Designing a nanobody against FlhA

The surface this nanobody covers is a patch of helices and neighbouring strands on FlhA, a flagellar biosynthesis protein from Roseburia intestinalis. Every structure and change in binding described here is computed, and none has been confirmed by measurement.

Target sequence: MTEYVRQSLKKAISSKYFPANETTSVITLDPKVEQEIMASVKQTEQGAYLTLDPETTKAIMNSVQNEVTKLENMGKTPIVITSPIVRMYFKKLTEDYFKDLIVVSYNEIESNVELQSVGIISRDGDK

Starting nanobody: QVQLVESGGGVVQPGRSLRLSCAASGSIYGIYEMGWYRQAPGKQRELVASIDVVGGITNYADSVKGRFTISRDNSKNTMYLQMNSLKPEDTAVYYCYADLVELDPGGRISIGDYWGQGTQVTVSS

Predicted starting complex, target first:
């Protein structure tokens, strides 16, 4: 997808999920989790896939469940914010279990949007 | 509060080299792009080089390709511009910029462009 098309989608994504003049509660991804996801990416001629070990995957998915539950109990739509390159891999990792989870990258959000992190997805699982 | 601090500017003769540094500090959650712009007197600010921190993709203005190299220290929020074979037309104030995410202790997220104060590079014969 070209950068021109991405910038047009940025405005559409921001207006859909991040209303002007109000603070939107979001879940952030621990930088260590982003780093582990990127380190696990293997490139093949057929495409890229993740090689996260099962214990790391389980810890991340438990953390996602905890943060999703917290937002749902507040009556809010679960939204996770990630770095641009991690977004597609995180979405692939979670989409089968969390079909309603919205995953947006930082570069898809306009700078005038007010966001509040109310949870962090981490592998430590000490939530 | 995020700060970008440039260093490494100066006065050099044509054909010489300089290395610029840009250090980012503050409540930084993530940086997804950093780069250099320059502005000569009476001219508009122009892109010199950028690096996509996540993907590692670099871009250069045509006027500096083959002479300038942008790089980043993976362990730090620091970026470098190696400027070789400097020419008088490279004379300008060089500004570091970063597209980044700030996360304060209270959980407030700010997304935007941040700019340094600039460092003067003068190439004079």
């Amino acid at each position: 997808m070209t950068e021109y098309v991405r910038q047009s989608l940025k405005k559409a994504i921001s207006s859909k999920y991040f209303p002007a003049n109000e603070t939107t509660s979001v879940i952030t991804l621990d930088p260590k989790v982003e780093q582990e996801i990127m380190a696990s990416v293997k490139q093949t001629e057929q495409g890229a896939y993740l090689t996260l070990d099962p214990e790391t995957t389980k810890a991340i998915m438990n953390s996602v469940q905890n943060e999703v539950t917290k937002l749902e109990n507040m009556g809010k739509t679960p939204i996770v914010i990630t770095s641009p390159i991690v977004r597609m891999y995180f979405k692939k990792l979670t989409e089968d279990y969390f079909k309603d989870l919205i995953v947006v990258s930082y570069n898809e959000i306009e700078s005038n949007v007010e966001l509040q992190s109310v949870g962090i997805i981490s592998r430590d699982g000490d939530k | 509060q995020v700060q970008l601090v440039e260093s490494g500017g100066g006065v050099v003769q044509p054909g010489r080299s300089l290395r610029l540094s840009c250090a980012a500090s503050g409540s930084i959650y993530g940086i997804y792009e950093m780069g250099w712009y320059r502005q000569a007197p009476g001219k508009q600010r122009e892109l010199v080089a950028s690096i996509d921190v996540v993907g590692g993709i670099t871009n250069y203005a045509d006027s500096v390709k083959g002479r300038f190299t942008i790089s980043r220290d993976n362990s730090k929020n620091t970026m470098y511009l190696q400027m070789n074979s400097l020419k008088p037309e490279d004379t300008a104030v060089y500004y570091c910029y970063a597209d980044l995410v700030e996360l304060d202790p209270g959980g407030r997220i700010s997304i935007g462009d941040y700019w340094g104060q600039g460092t003067q590079v003068t190439v004079s014969s």

Numbering runs sequentially along each chain, without an antibody numbering scheme. The binder's CDR1 loop starts out against target P31, P84 and Y106, and CDR2 touches target I85. CDR3 pairs its backbone with the target strand from L115 to S117. Each step makes substitutions in the working design, the best binder so far, and is compared with it.

1. Is binding worse or better with V54M and G112H? Prediction: worse. Binder V54 in CDR2 rests on target I85, while G112 in CDR3 only grazes target S111. The variant has no reliable docked position. Both new side chains are larger, so crowding is possible, but neither can be singled out.

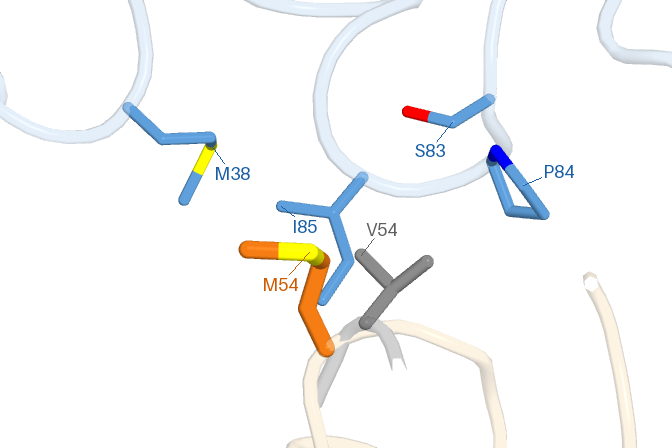
V54M near target M38 and I85, with the old side chain gray, the new one orange and target residues blue. These views use one predicted model apiece and draw its polar contacts as dashes; the description keeps to bonds found in a majority of the models.

2. Does the Y32Q and G106S variant at least match the working design? Prediction: yes, and it surpasses it. In CDR1, glutamine keeps the tyrosine's contacts with target Y106 and N107 but loses P84. In CDR3, serine preserves a backbone hydrogen bond to target Q116. Binder Y29 adds a bond to the backbone of target I81, which may help. Both substitutions carry forward.

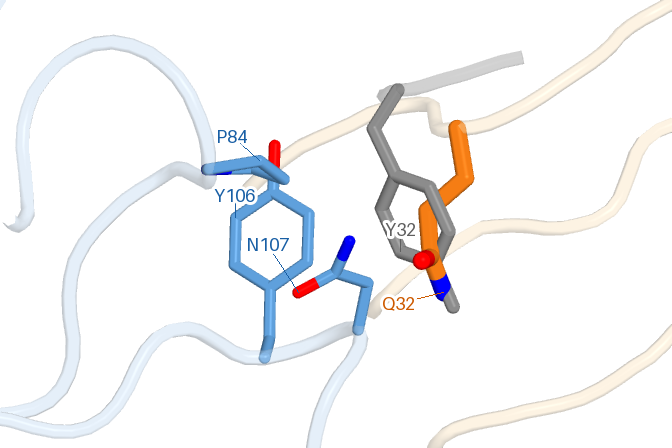
Y32Q beside target P84, Y106 and N107.

3. Should Y29F with I31V keep, gain or lose binding? Prediction: likely to lose it. Binder Y29 lies against target T28 and Y106 and hydrogen-bonds to the backbone of L29 and I81, whereas binder I31 hardly reaches the target. The variant cannot be placed with confidence. Phenylalanine lacks the hydroxyl, which may matter in this pose.

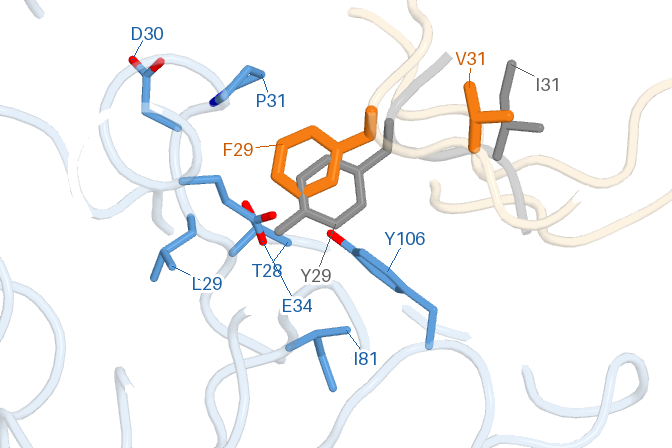
Y29F and I31V near target T28, L29, I81 and Y106.

4. Do Y29H and I31L make binding worse or better? Prediction: worse. Again no dependable pose emerges. Histidine can form hydrogen bonds, but it is shorter than tyrosine and may not reach the same target backbone. Since both attempts also alter binder I31, the cause remains open.

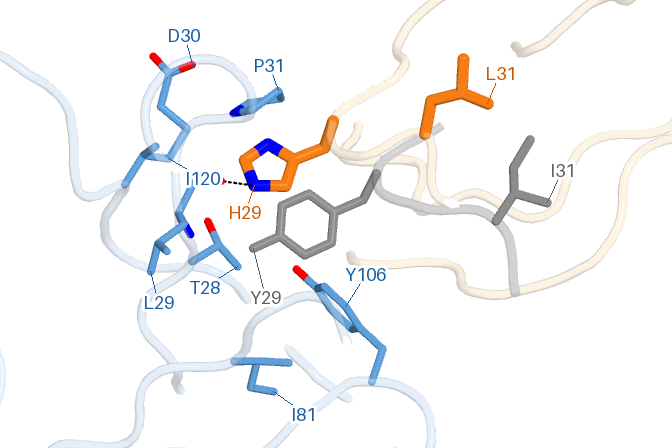
Y29H and I31L near target T28, L29, I81 and Y106.

5. Is the G30H and Q32Y variant at least as good as the working design? Prediction: yes, and far better. Binder G30 only brushed target Y106, but histidine meets P31 and hydrogen-bonds to E34 and S83. The restored tyrosine covers target P84 and Y106, leaving N107. The pose shifts: binder Y29 trades T28 and its bonds to the target backbone for P31 and I120, and binder D52 reaches target I85. A fuller CDR1 contact plausibly explains the gain, and both substitutions stay.

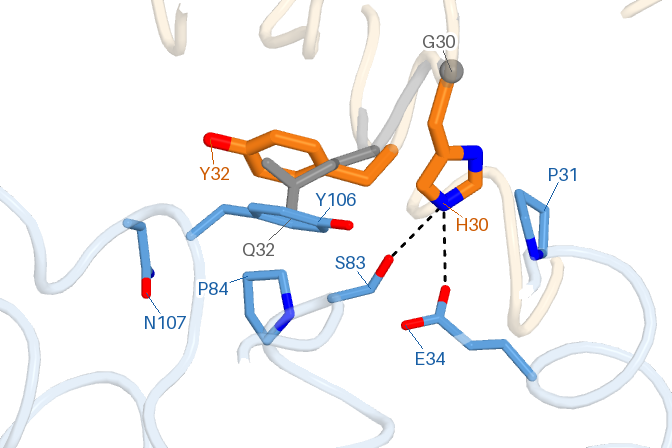
G30H and Q32Y near target P31, E34, S83, P84 and Y106, with the old binder laid onto the new pose.

6. What happens to binding with Y32S and G55L? Prediction: a large loss. Serine gives up the ring's contacts with target P84 and Y106, and binder H30 loses P31 and its bond to E34. Leucine in CDR2 settles against target I85, which glycine only skimmed, but that apparently cannot offset a loosened CDR1.

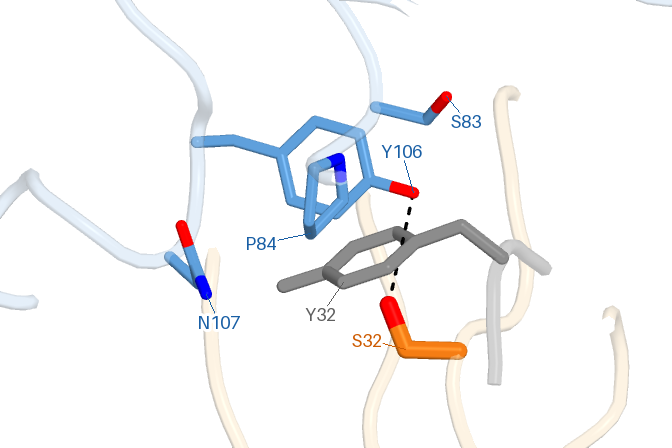
Y32S near target P84 and Y106.

7. Is binding worse or better with V54Y and S106H? Prediction: neither; about the same. Binder V54 already touches target E34, M38 and I85. Tyrosine adds Q35 and V86, plus hydrogen bonds to E34 and the P31 backbone, though binder D52 loses I85. Histidine keeps the backbone bond to target Q116. The extra contacts bring no evident benefit, and the working design stands.

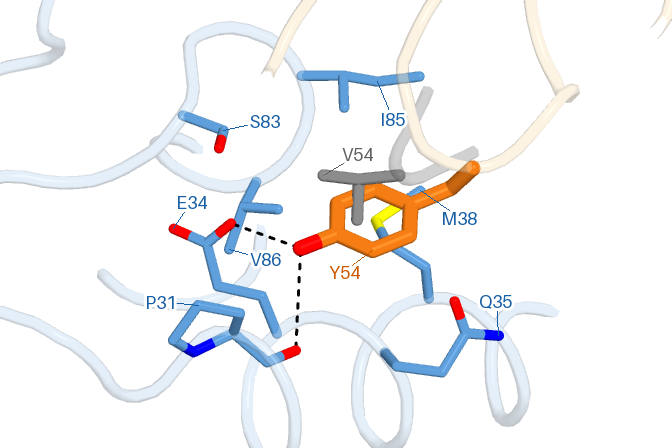
V54Y among target P31, E34, Q35, M38, I85 and V86.

8. Can the Y32K and D52L variant match the working design? Prediction: no, it falls far short. No trustworthy pose is found. Lysine replaces the flat ring on target P84 and Y106 with a flexible, charged chain, probably a poor fit. Leucine removes a charge beside target I85, and its own effect is unknown.

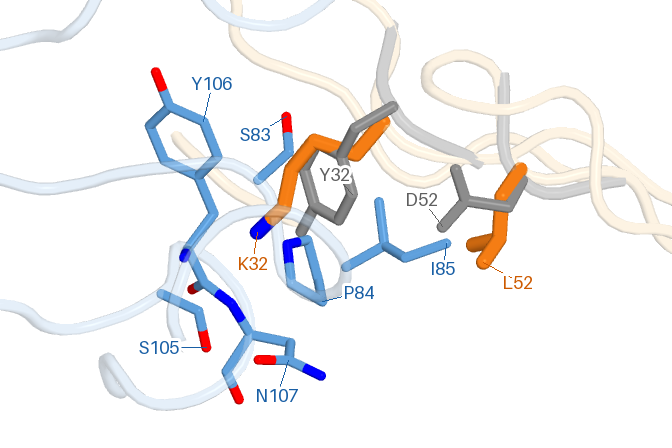
Y32K and D52L near target P84, I85 and Y106, with the variant laid onto the earlier pose.

9. Would I57M with I111M keep, gain or lose binding? Prediction: likely to lose it. In CDR2, methionine retains little of isoleucine's contact with target I85. In CDR3, methionine keeps target Y106 and I109 and adds L115, while binder Y32 gains S83. The weakened I85 contact, or the cost of ordering two flexible side chains, may outweigh these additions.

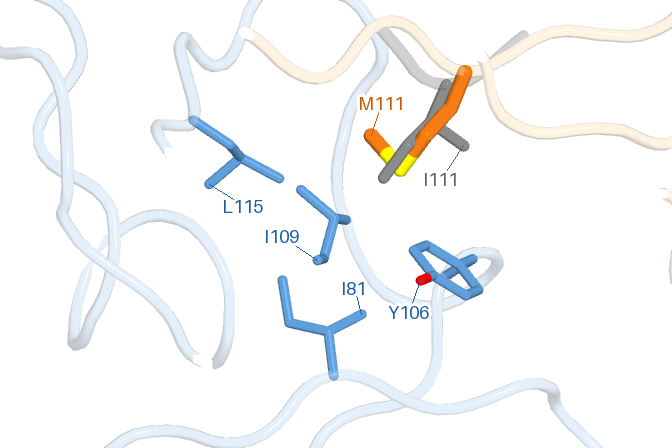
I111M beside target Y106, I109 and L115.

10. Are G55A and I109T worse or better for binding? Prediction: far worse. Binder G55 just grazes target I85, while binder I109 nestles among target I81, L115 and S117 and pairs its backbone with L115. The variant has no convincing pose. Threonine is smaller and more polar, so it may suit this largely hydrophobic spot poorly.

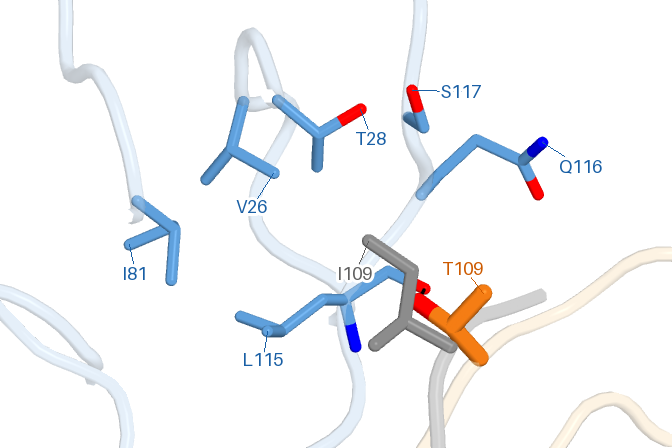
I109T near target I81, L115 and S117.

11. Does Y29F with G55A meet the standard of the working design? Prediction: yes, and it exceeds it. Phenylalanine keeps target P31 and I120 and adds T28, while alanine reaches M38. Binder H30 gains target Y106 but loses its S83 bond, and binder Y32 picks up S83. Unlike in step 3, Y29 has no hydrogen bonds to surrender, which may explain the difference. Alanine's presence here also points to I109T as the problem in step 10. Both substitutions are kept.

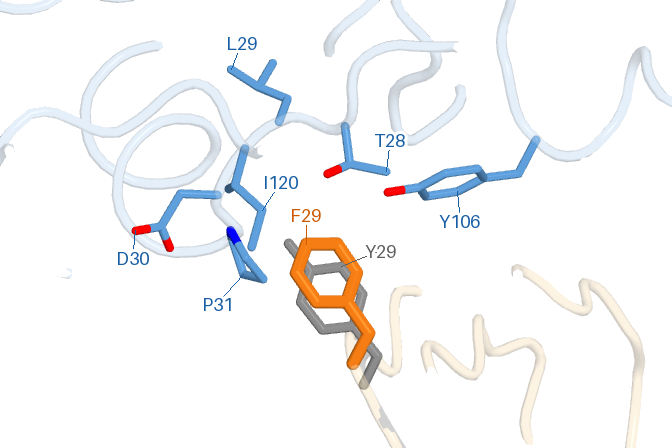
Y29F beside target T28, P31 and I120.

12. How does binding fare with H30Y and I109M? Prediction: a likely loss. Tyrosine keeps histidine's contacts with target P31, Y106 and E34. Methionine retains target T28 and L115, including the backbone pairing, but swaps I81 and S117 for Y106. Branched isoleucine may fill that site better, though the tyrosine could also contribute.

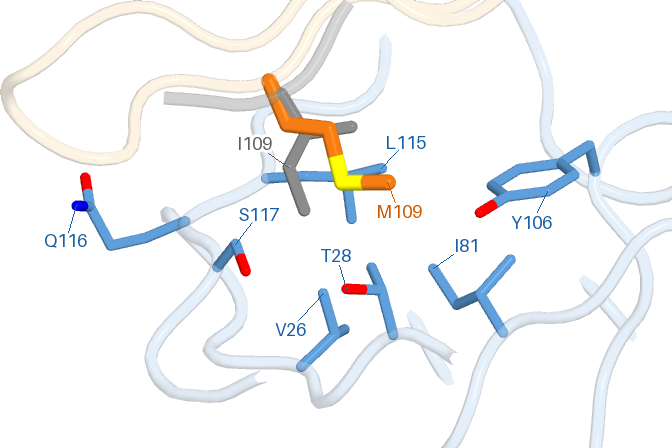
I109M near target T28, I81, Y106, L115 and S117.

13. Is binding worse or better with H30G and A55G? Prediction: worse. Returning to glycine at binder position 30 removes the bond to target E34 and the Y106 contact, leaving only a trace of P31. Glycine at 55 scarcely reaches target M38. Binder I57 and L103 find target I85 and I120 respectively, seemingly too little compensation.

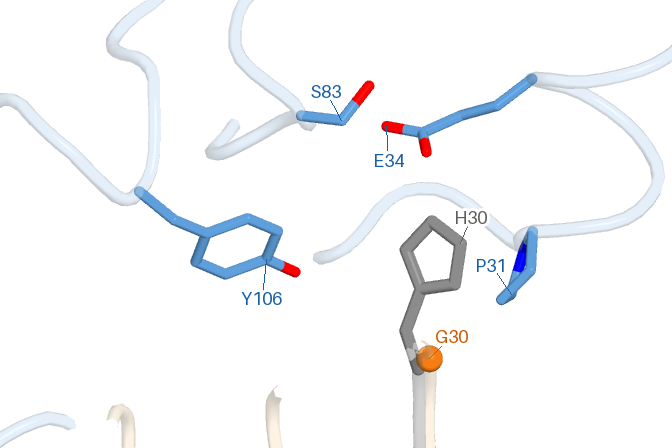
H30G near target P31, E34 and Y106.

14. Is the F29E and G107E variant a match for the working design? Prediction: no, it is far behind. Glutamate at binder position 29 abandons target T28, P31 and I120, a mostly nonpolar surface that probably disfavors charge. Glutamate at 107 keeps the backbone pairing with target S117, leans on that residue and adds a bond to Q116. Elsewhere, binder H30, Y32 and I109 lose their links to target E34, S83 and I81 respectively.

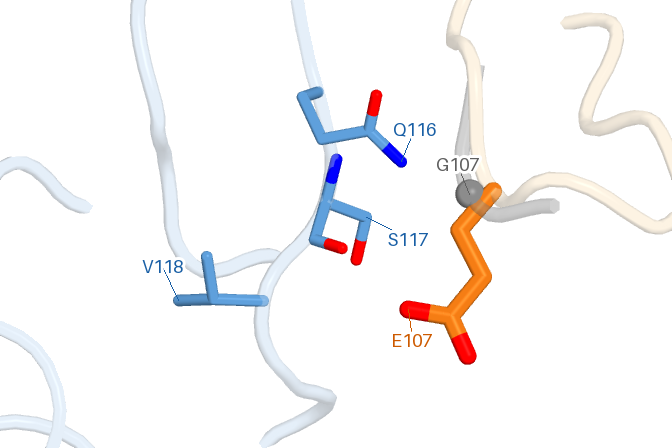
G107E beside target Q116 and S117.

15. Do I109N and I111V keep, gain or lose binding? Prediction: a large loss, with no reliable pose. The two CDR3 isoleucines cover target T28, I81, Y106, I109, L115 and S117. Asparagine brings a polar amide to this patch and valine shortens the reach, so the hydrophobic fit probably suffers.

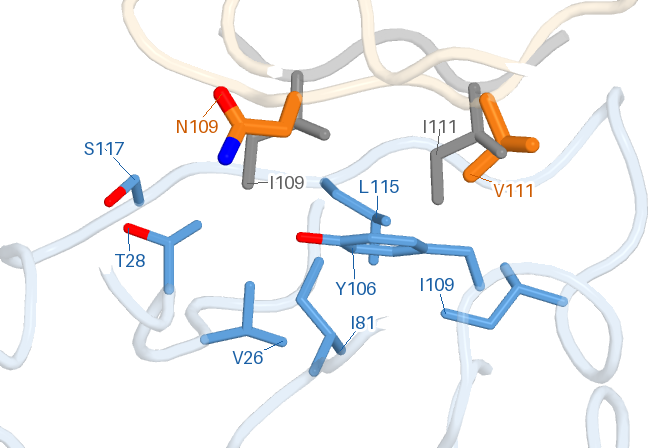
I109N and I111V near target I81, Y106, I109 and L115, with the variant laid onto the earlier pose.

16. Is binding worse or better with H30Y and G107L? Prediction: far worse. Binder H30 sits between target P31, E34 and Y106, and G107 pairs with the S117 backbone. The variant's position is uncertain. Tyrosine kept its contacts in step 12, so leucine may be disturbing the strand pairing, although glutamate preserved it in step 14.

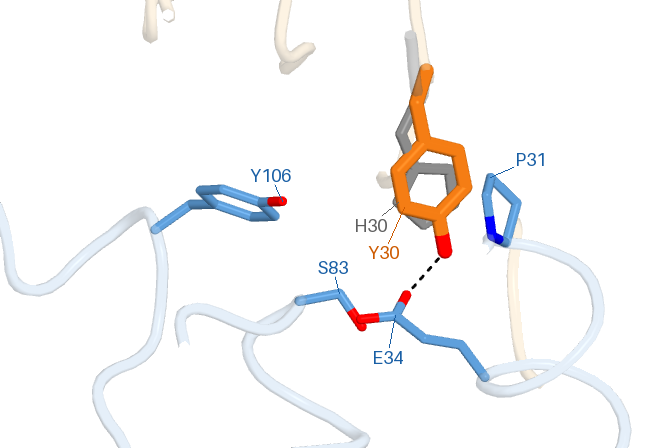
H30Y near target P31, E34 and Y106.

17. Does D52N with L100A hold up against the working design? Prediction: yes, and it does better. Asparagine touches target I85 as aspartate did, and binder position 100 in CDR3 makes no lasting contact either way. Binder H30 now rests against target E34 and hydrogen-bonds to Y106, swapping their roles. Removing a charge near I85 may help, but the contacts do not clearly explain the gain. Both substitutions carry forward.

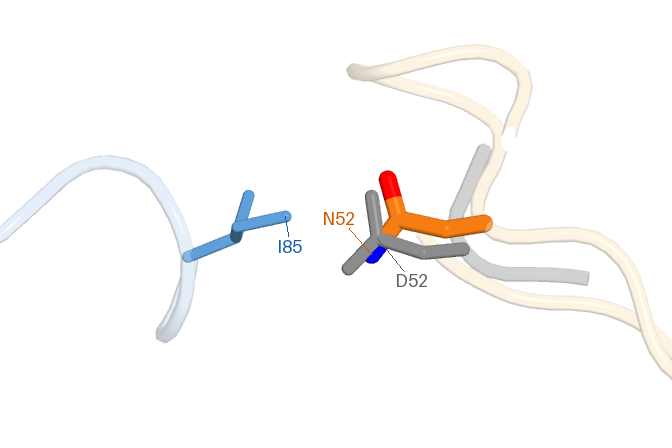
D52N beside target I85.

The step 17 design is the best overall, with a confidently modelled interface and far better predicted binding than the start. It carries Y29F, G30H, D52N, G55A, L100A and G106S.

Final nanobody: QVQLVESGGGVVQPGRSLRLSCAASGSIFHIYEMGWYRQAPGKQRELVASINVVAGITNYADSVKGRFTISRDNSKNTMYLQMNSLKPEDTAVYYCYADAVELDPSGRISIGDYWGQGTQVTVSS

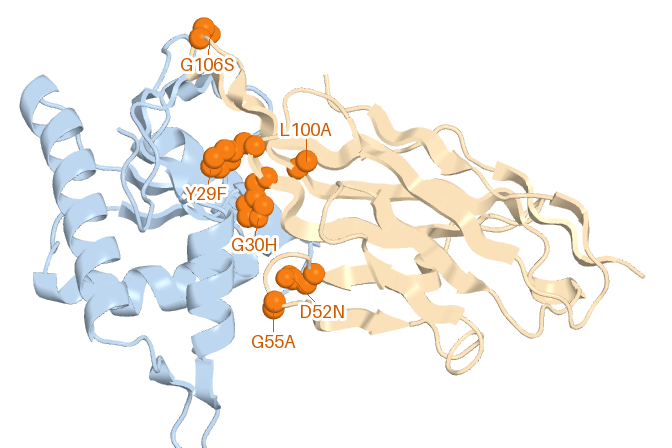
The final complex, with the target pale blue, the binder pale orange and side chains that differ from the start as orange spheres.

So what does this target want? Substitutions were tested in pairs, so single-position preferences are inferences. In CDR1, the predictions favor phenylalanine at binder position 29 over target T28, P31 and I120, histidine at 30 near target E34 and Y106, and tyrosine at 32 across target P84 and Y106. In CDR2, they favor neutral asparagine at 52 and compact nonpolar residues at 54 and 55, facing target M38 and I85, although tyrosine also fits at 54. In CDR3, they favor backbone pairing with target L115 to S117, glycine at 107, and isoleucines at 109 and 111.

In the final pose, the predictions argue against charge at binder positions 29 and 32, shrinking 30 or 32, a polar side chain at 109, and leucine at 107.